The binder covers an exposed strand edge, and the largely hydrophobic surface beside it, on a DnaJ C-terminal domain-containing protein from Pseudomonas.

Target sequence: VKTPAGVADGERIRLKAQGAPGIGGGANGDLYLIIKFAPHARFEVDGENLVINLPLAPWELALGTEVAVPTLTGKINLKVPAGSQNGQRMRAKGHGLLNKAGQRGYLFVQLKAVMPKVADDEVKALWQELAQKAAFNPRENF

Starting minibinder, 79 residues: SNHLLPKRMTFTIKKGESPEEFADRILREIRESGYEGEIIVIANVKSKETALKVADLFAKKYKKVVPNRIILTLIVQLQ

The two are predicted to dock like this:
């Protein structure tokens, strides 16, 4: 029986009847093999690359910002351009997983818009003013 | 009929322990347990390369040593 070298992440492989025979002439035991990455609170694994969601305020997306983004080995500063949109991906070379050649893949940083709570009338008024001055139809092609 | 519940055993590779030493230790502890039913092994390692080496060595050595059904789950820590 061949080695499980081709096992994909999370894949279950059965090696039926590969164990020692049971007493009394029973069948050999079975071996199931599973290889997977430990869950991580911040990172998804995608091949040699990692993916992290970066929460940003609406004004950070609109105006641009520079924020610290965690990596496996520390943190990096990421410059988010003005006019960025929810769902856009940025990439940071060399902050993914280590491959066989000793090089790291990419960290993909997916921008995620997060809305603030409207906690009082002052904030509500600011949102109302923005709605009037920056009016647009986000469902124009809906 | 099989009345034995699966037995769970958890291992973490030690600093300086080779993949072969780790596979041997897991198999030895399975044998020493005397358990006759299904065994679920959770084995923590630090790289996919190590996981693959341990899996290969375990599969080869398992064939001749233990009669149990083994579910070997190798958990790779992100590095």
């Amino acid at each position: 029986v061949k080695t499980p070298a081709g096992v994909a992440d999370g894949e279950r492989i059965r090696l039926k009847a590969q164990g020692a025979p049971g007493i009394g002439g029973g069948a050999n035991g079975d071996l199931y093999l599973i290889i997977k990455f430990a869950p991580h609170a911040r990172f998804e694994v995608d091949g040699e690359n990692l993916v992290i969601n970066l929460p940003l305020a609406p004004w950070e997306l609109a105006l641009g910002t520079e924020v610290a983004v965690p990596t496996l080995t520390g943190k990096i500063n990421l410059k988010v351009p003005a006019g960025s949109q929810n769902g856009q991906r940025m990439r940071a070379k060399g902050h993914g997983l280590l491959n066989k050649a000793g090089q790291r893949g990419y960290l993909f940083v997916q921008l995620k818009a997060v809305m603030p709570k409207v906690a009082d009338d002052e904030v509500k008024a600011l949102w109302q003013e923005l709605a009037q001055k920056a009016a647009f139809n986000p469902r124009e092609n809906f | 009929s099989n009345h034995l519940l699966p037995k769970r055993m958890t291992f973490t590779i030690k600093k300086g322990e080779s993949p072969e030493e780790f596979a041997d230790r897991i198999l030895r502890e399975i044998r020493e347990s005397g358990y006759e039913g299904e065994i679920i092994v959770i084995a923590n390692v630090k790289s996919k390369e190590t996981a693959l080496k341990v899996a290969d060595l375990f599969a080869k050595k398992y064939k001749k040593v233990v009669p149990n059904r083994i579910i070997l789950t190798l958990i790779v820590q992100l590095q």

Nothing here is measured in a lab: every structure and outcome is computed.

The binder's third strand pairs with target D30 to A38 through the backbones of binder I70, L72, L74 and V76, whose side chains rest on target L31, L33, I35 and F37. The binder's second helix lies alongside, over the same hydrophobic row.

Round 1. The A59I and Q77H variant is predicted to outperform the starting design in binding. On the helix, A59 only grazes target L15 and L31, whereas isoleucine settles against the former. On the strand, H77 makes fuller contact with target A38 than glutamine does. Either substitution may help by filling space, and both enter the incumbent, the best design so far.

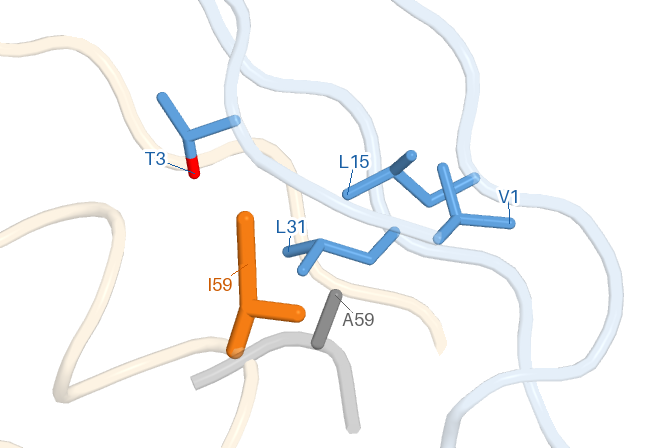
A59I, with the old side chain in gray, the new one in orange, and target V1, T3, L15 and L31 in blue. Only one of the repeated predictions is pictured each time, with dashes for its possible hydrogen bonds; some don't hold up in repeat predictions, and the text doesn't count them.

Round 2. After K48E, I70Q and L74F, the binder is expected to hold the target far more loosely than the incumbent does. The original residues touch target F37, L31 and I35, respectively, but the variant cannot be placed reliably. A polar glutamine facing the hydrophobic row is one plausible cost. None is kept.

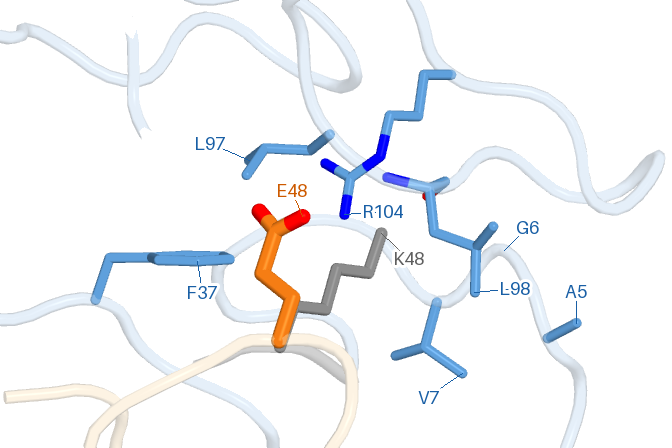
K48E, laid onto the earlier pose, near target V7, F37, L97 and L98.

Round 3. The computed effect of I13M, K48Y and N68T is target engagement comparable to the incumbent's. Y48 preserves lysine's contact with target F37 and its hydrogen bond to the target L98 backbone, and also reaches target I35 and L97. T68 forms backbone hydrogen bonds with target G29 and D30, while M13 has no lasting contact. Losses may offset the gains, since binder Y62 leaves target Q18 and G19. The incumbent stands.

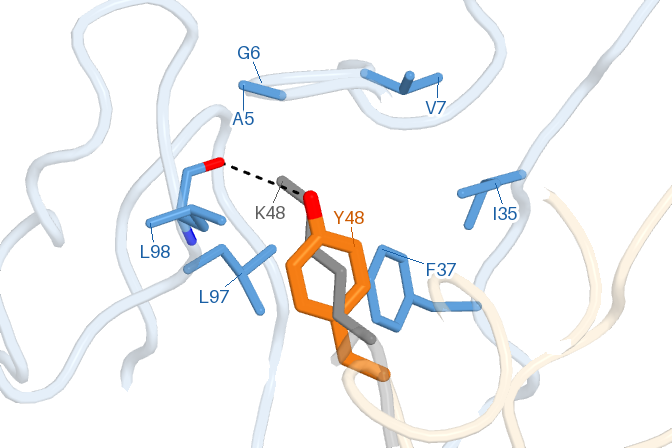
K48Y among target I35, F37, L97 and L98.

Round 4. When F58K and L78R are introduced, predicted binding declines steeply, and no dependable pose emerges. In the incumbent, which stays, F58 covers target L31, and L78 nestles among target F37, H40 and L72. Both substitutions put a charge where a nonpolar side chain was packed, which is probably costly.

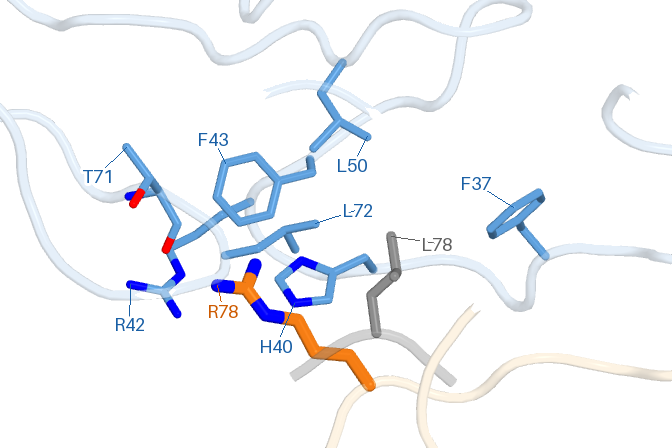
L78R, overlaid on the earlier pose, near target F37, H40 and L72.

Round 5. In the K48Y and V65S variant, the binder's modelled hold is far stronger, and this becomes the incumbent. Y48 lies against target I35, F37, E48, L97 and N99 and hydrogen-bonds to target E48, a mixed site suited to a ring with a polar tip. S65, like valine, merely brushes target A20. The bond to target E48, not seen in round 3, may explain the difference, but the accompanying substitutions differ too, so tyrosine cannot take sole credit.

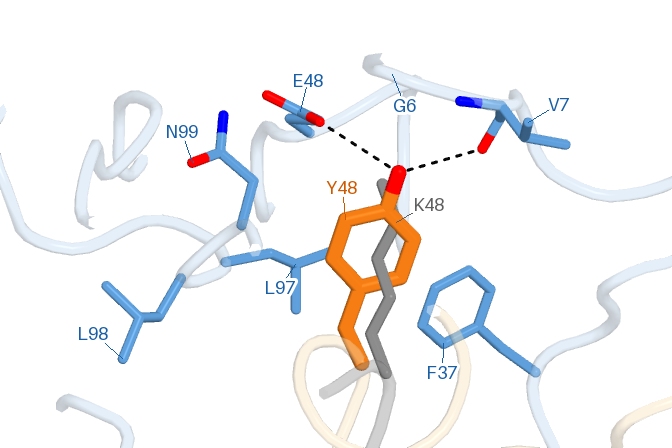
K48Y with target F37, E48, L97 and N99.

Round 6. Assessed for binding, the I13M and Y62D variant is predicted to bind less strongly than the incumbent. Y62 spans target Q18, G19, D30 and L31 and hydrogen-bonds to the backbone of target G29 and D30. The short aspartate retains only a glancing touch on target L31, the likelier cause given that position 13 stays off the interface. Binder Y48 also loses its bond to target E48. Both substitutions are dropped.

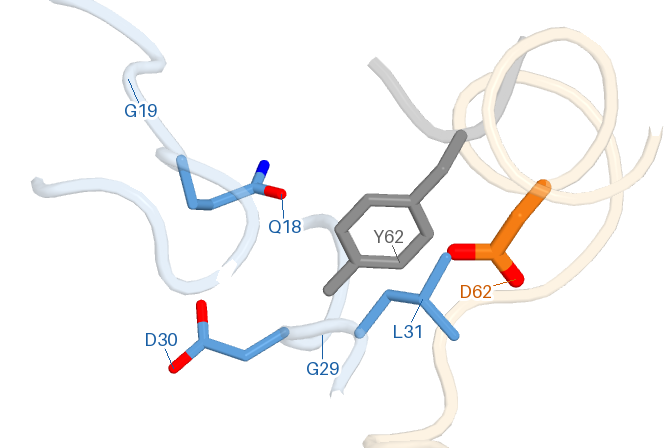
Y62D beside target Q18, G19, G29, D30 and L31.

Round 7. The K64R and L72M variant's computed binding parallels the incumbent's. R64 keeps the backbone hydrogen bond to target Q18, and M72 keeps both the strand pairing and the contact with target L33. These conservative substitutions appear tolerated, but neither is carried forward.

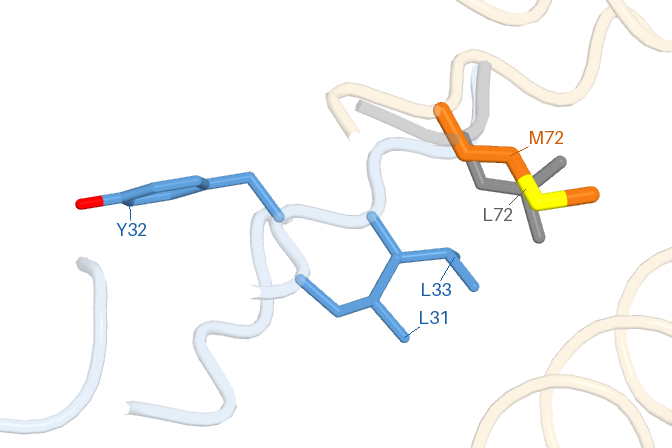
L72M opposite target L31, Y32 and L33.

Round 8. After L52G and V66L, the modelled binder holds on more loosely than the incumbent, which remains. L52 leans on target N99 and K100, while glycine hardly reaches the target and may also destabilize the helix. L66 retains the backbone bond to target A20, so suspicion falls mainly on the glycine.

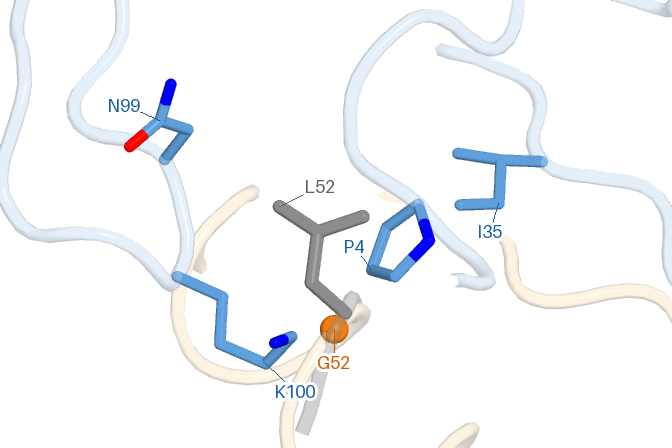
L52G near target P4, I35, N99 and K100.

Round 9. The predicted effect of K63I and V76P is greatly reduced target engagement. I63 gains a contact with target V1. P76 still touches target F37 and bonds to target A38, but proline has no amide hydrogen, and the backbone pairing with target K36 disappears. That break probably outweighs any added packing, and the pair is discarded.

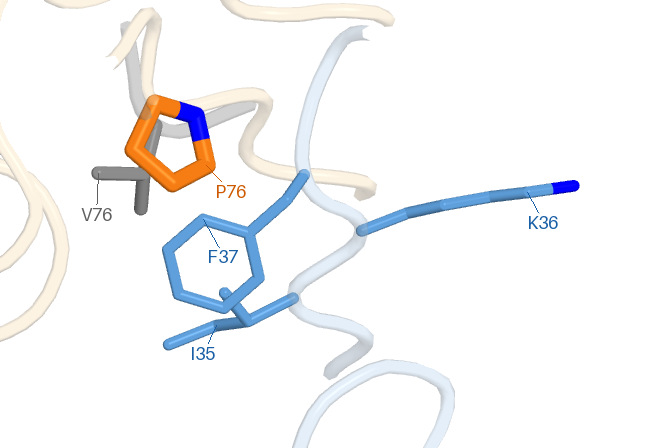
V76P opposite target I35, K36 and F37.

Round 10. When E49S and A51L go into the incumbent, computed binding falls sharply. Serine gives up glutamate's contact with target L98, while leucine reaches target I35, which alanine does not steadily touch. Binder Y48 meanwhile parts from target E48 and N99, perhaps because the added bulk shifts the helix. Neither substitution is retained.

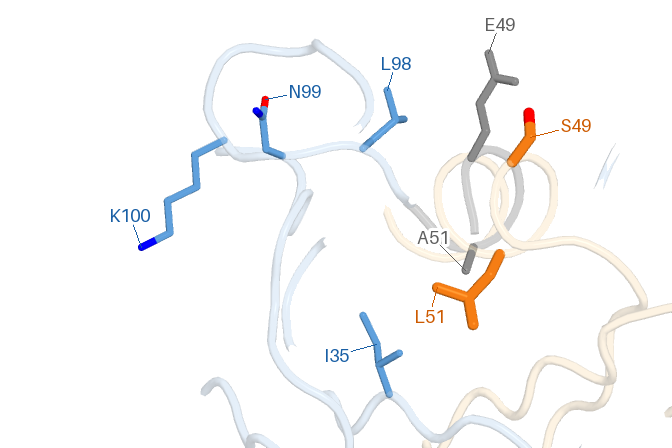
E49S and A51L with target I35, L98, N99 and K100.

Round 11. In the E36D and L74F variant, the predicted hold is far weaker. D36 only skims target I23. F74 maintains the strand pairing and touches target L33 as well as I35, yet binder Y48 again loses target E48. The ring may be too large for the space between strand and helix. The incumbent is unchanged.

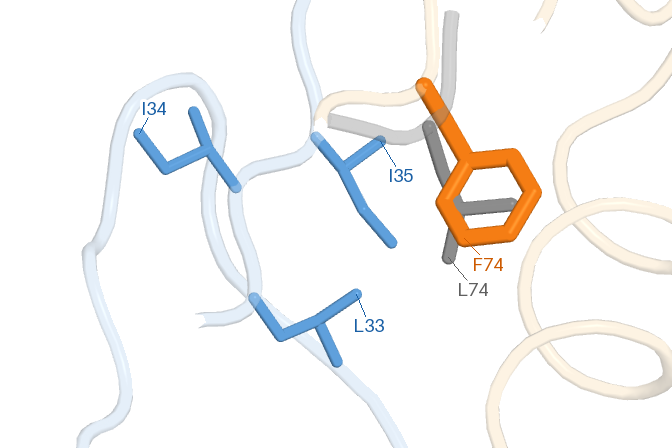
L74F against target L33, I34 and I35.

Round 12. The I59D and K63R variant is expected to bind far less strongly than the incumbent. D59 has the same neighbors as isoleucine, target V1, L15 and L31, but burying a carboxylate among them likely costs hydration with nothing in return. R63 makes only faint contacts, including target Q18. Both are set aside.

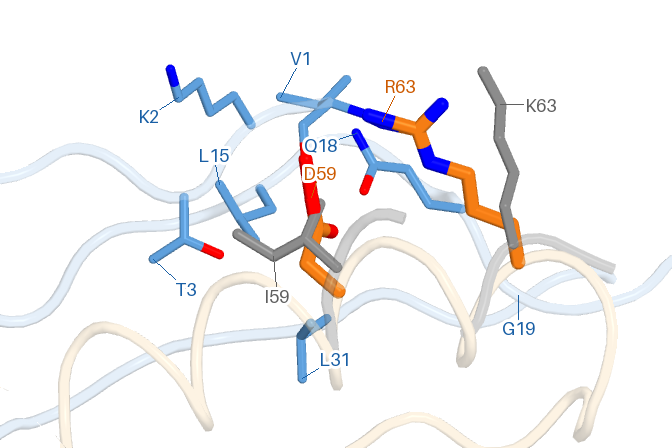
I59D and K63R near target V1, L15, Q18 and L31.

Round 13. The F22L, Y62D and N68T variant underperforms the incumbent in predicted binding and is not kept. Aspartate again forfeits tyrosine's contacts, this time just grazing target A20. T68 adds a backbone bond to target D30, apparently too little to compensate. Position 22, on the first helix, has no stable target contact either way.

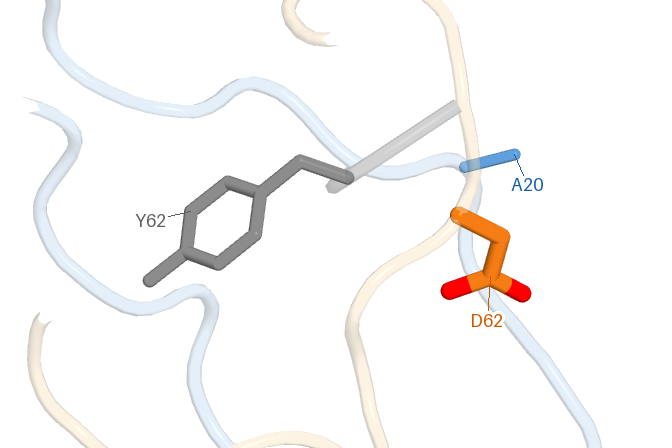
Y62D near target A20, with the old binder laid onto the new pose.

Round 14. After E36R and I59V, the binder is modelled as holding more loosely than the incumbent, which stays. R36 picks up target I23. V59 still meets target L15 and L31 and trades target V1 for T3, while binder Y48 loses its bond to target E48. The smaller valine may fill its site less well, though the contacts do not settle the cause.

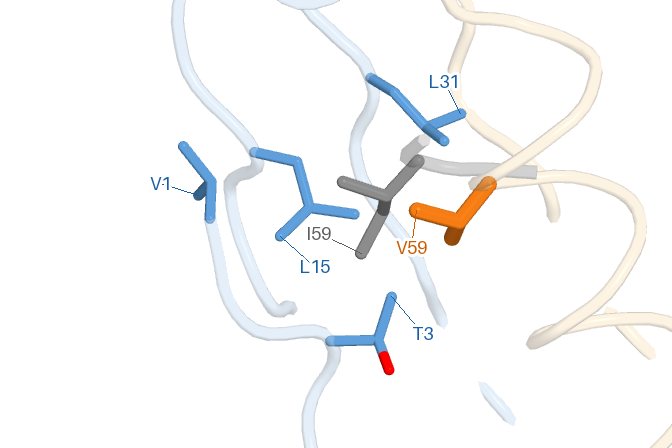
I59V among target V1, T3, L15 and L31.

Round 15. The computed effect of F22L, A55Y and K60E is improved target engagement. Where A55 touches only target L33, tyrosine extends across target T3, V7, I13, L33 and I35. Neither L22 nor E60 steadily contacts the target, so filling this mostly nonpolar hollow is the likeliest explanation, although it is not tested alone. All three join the incumbent.

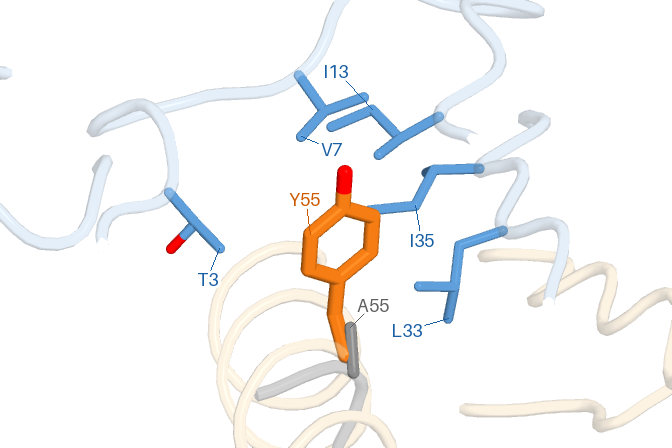
A55Y with target T3, V7, I13, L33 and I35.

Round 16. When P67L and L74F are introduced, predicted binding declines. L67 touches target A20 and P21 but lacks proline's backbone bond to target G29. F74 again spreads onto target L33, and binder Y55 loses target I35, suggesting that the two rings compete for room. The incumbent holds.

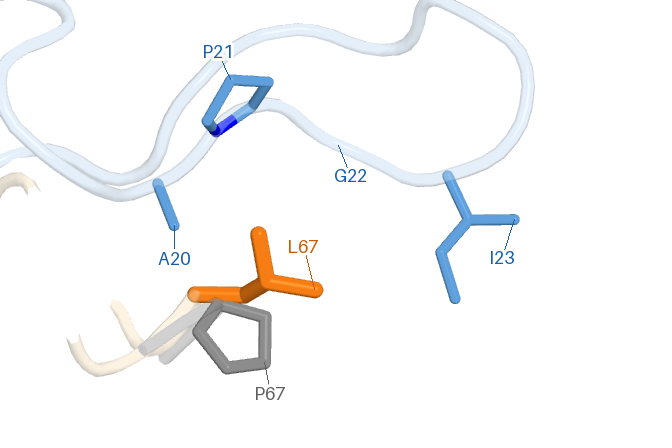
P67L beside target A20, P21, G22 and I23.

Round 17. In the Y62I and L78E variant, the expected hold is far weaker, and its placement is too uncertain to read contacts. Isoleucine lacks the ring and hydroxyl that Y62 presents to target G29, D30 and L31, and glutamate would bring a charge to target F37 and L72. Either could be responsible, and neither is adopted.

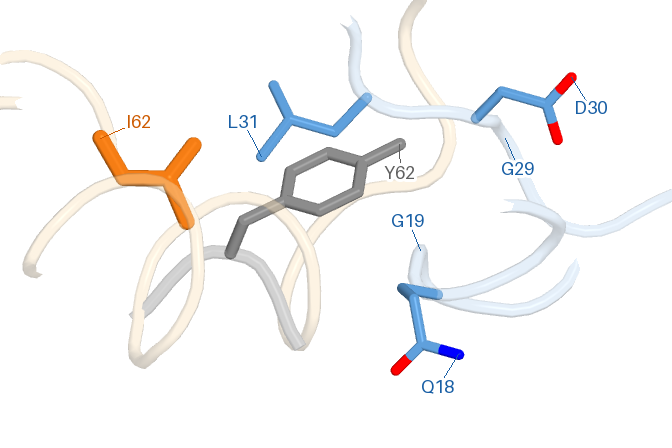
Y62I, superposed on the earlier pose, near target Q18, G19, G29, D30 and L31.

The best design overall comes from round 15. It carries F22L, K48Y, A55Y, A59I, K60E, V65S and Q77H, and is predicted to bind far better than the start.

Final sequence: SNHLLPKRMTFTIKKGESPEELADRILREIRESGYEGEIIVIANVKSYETALKVYDLFIEKYKKSVPNRIILTLIVHLQ

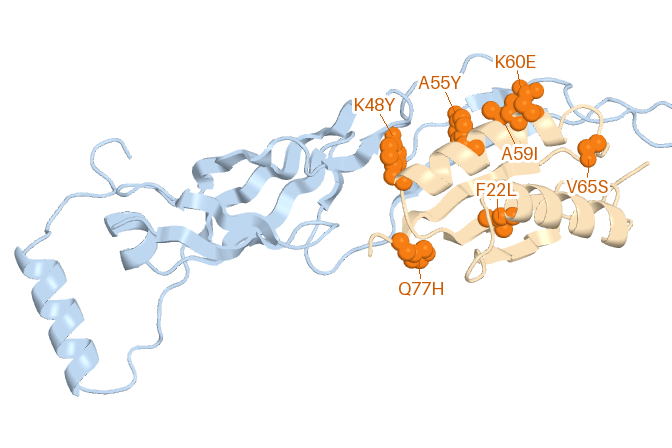
The final complex, with the target in pale blue, the binder in pale orange, and side chains that differ from the start as orange spheres.

The predictions favor a binder that pairs an unbroken strand with target D30 to A38, using aliphatic side chains at binder positions 70, 72, 74 and 76, with methionine tolerated at 72. Along the binder's helix, they favor tyrosine at 48, reaching target F37 and E48; tyrosine at 55, over target V7, I13 and L33; isoleucine at 59, against target L15; and tyrosine at 62, bonded to the backbone of target G29 and D30. Binder leucines 52 and 78 complete the packing.

Because the substitutions come in groups, each single preference is an inference. With that caution, the predictions argue against charge at binder positions 58, 59 and 78, proline in the paired strand, glycine at 52, loss of the ring at 62, and extra bulk at 51 or 74. They favor larger side chains where these fill open space and leave the strand pairing and neighboring contacts intact.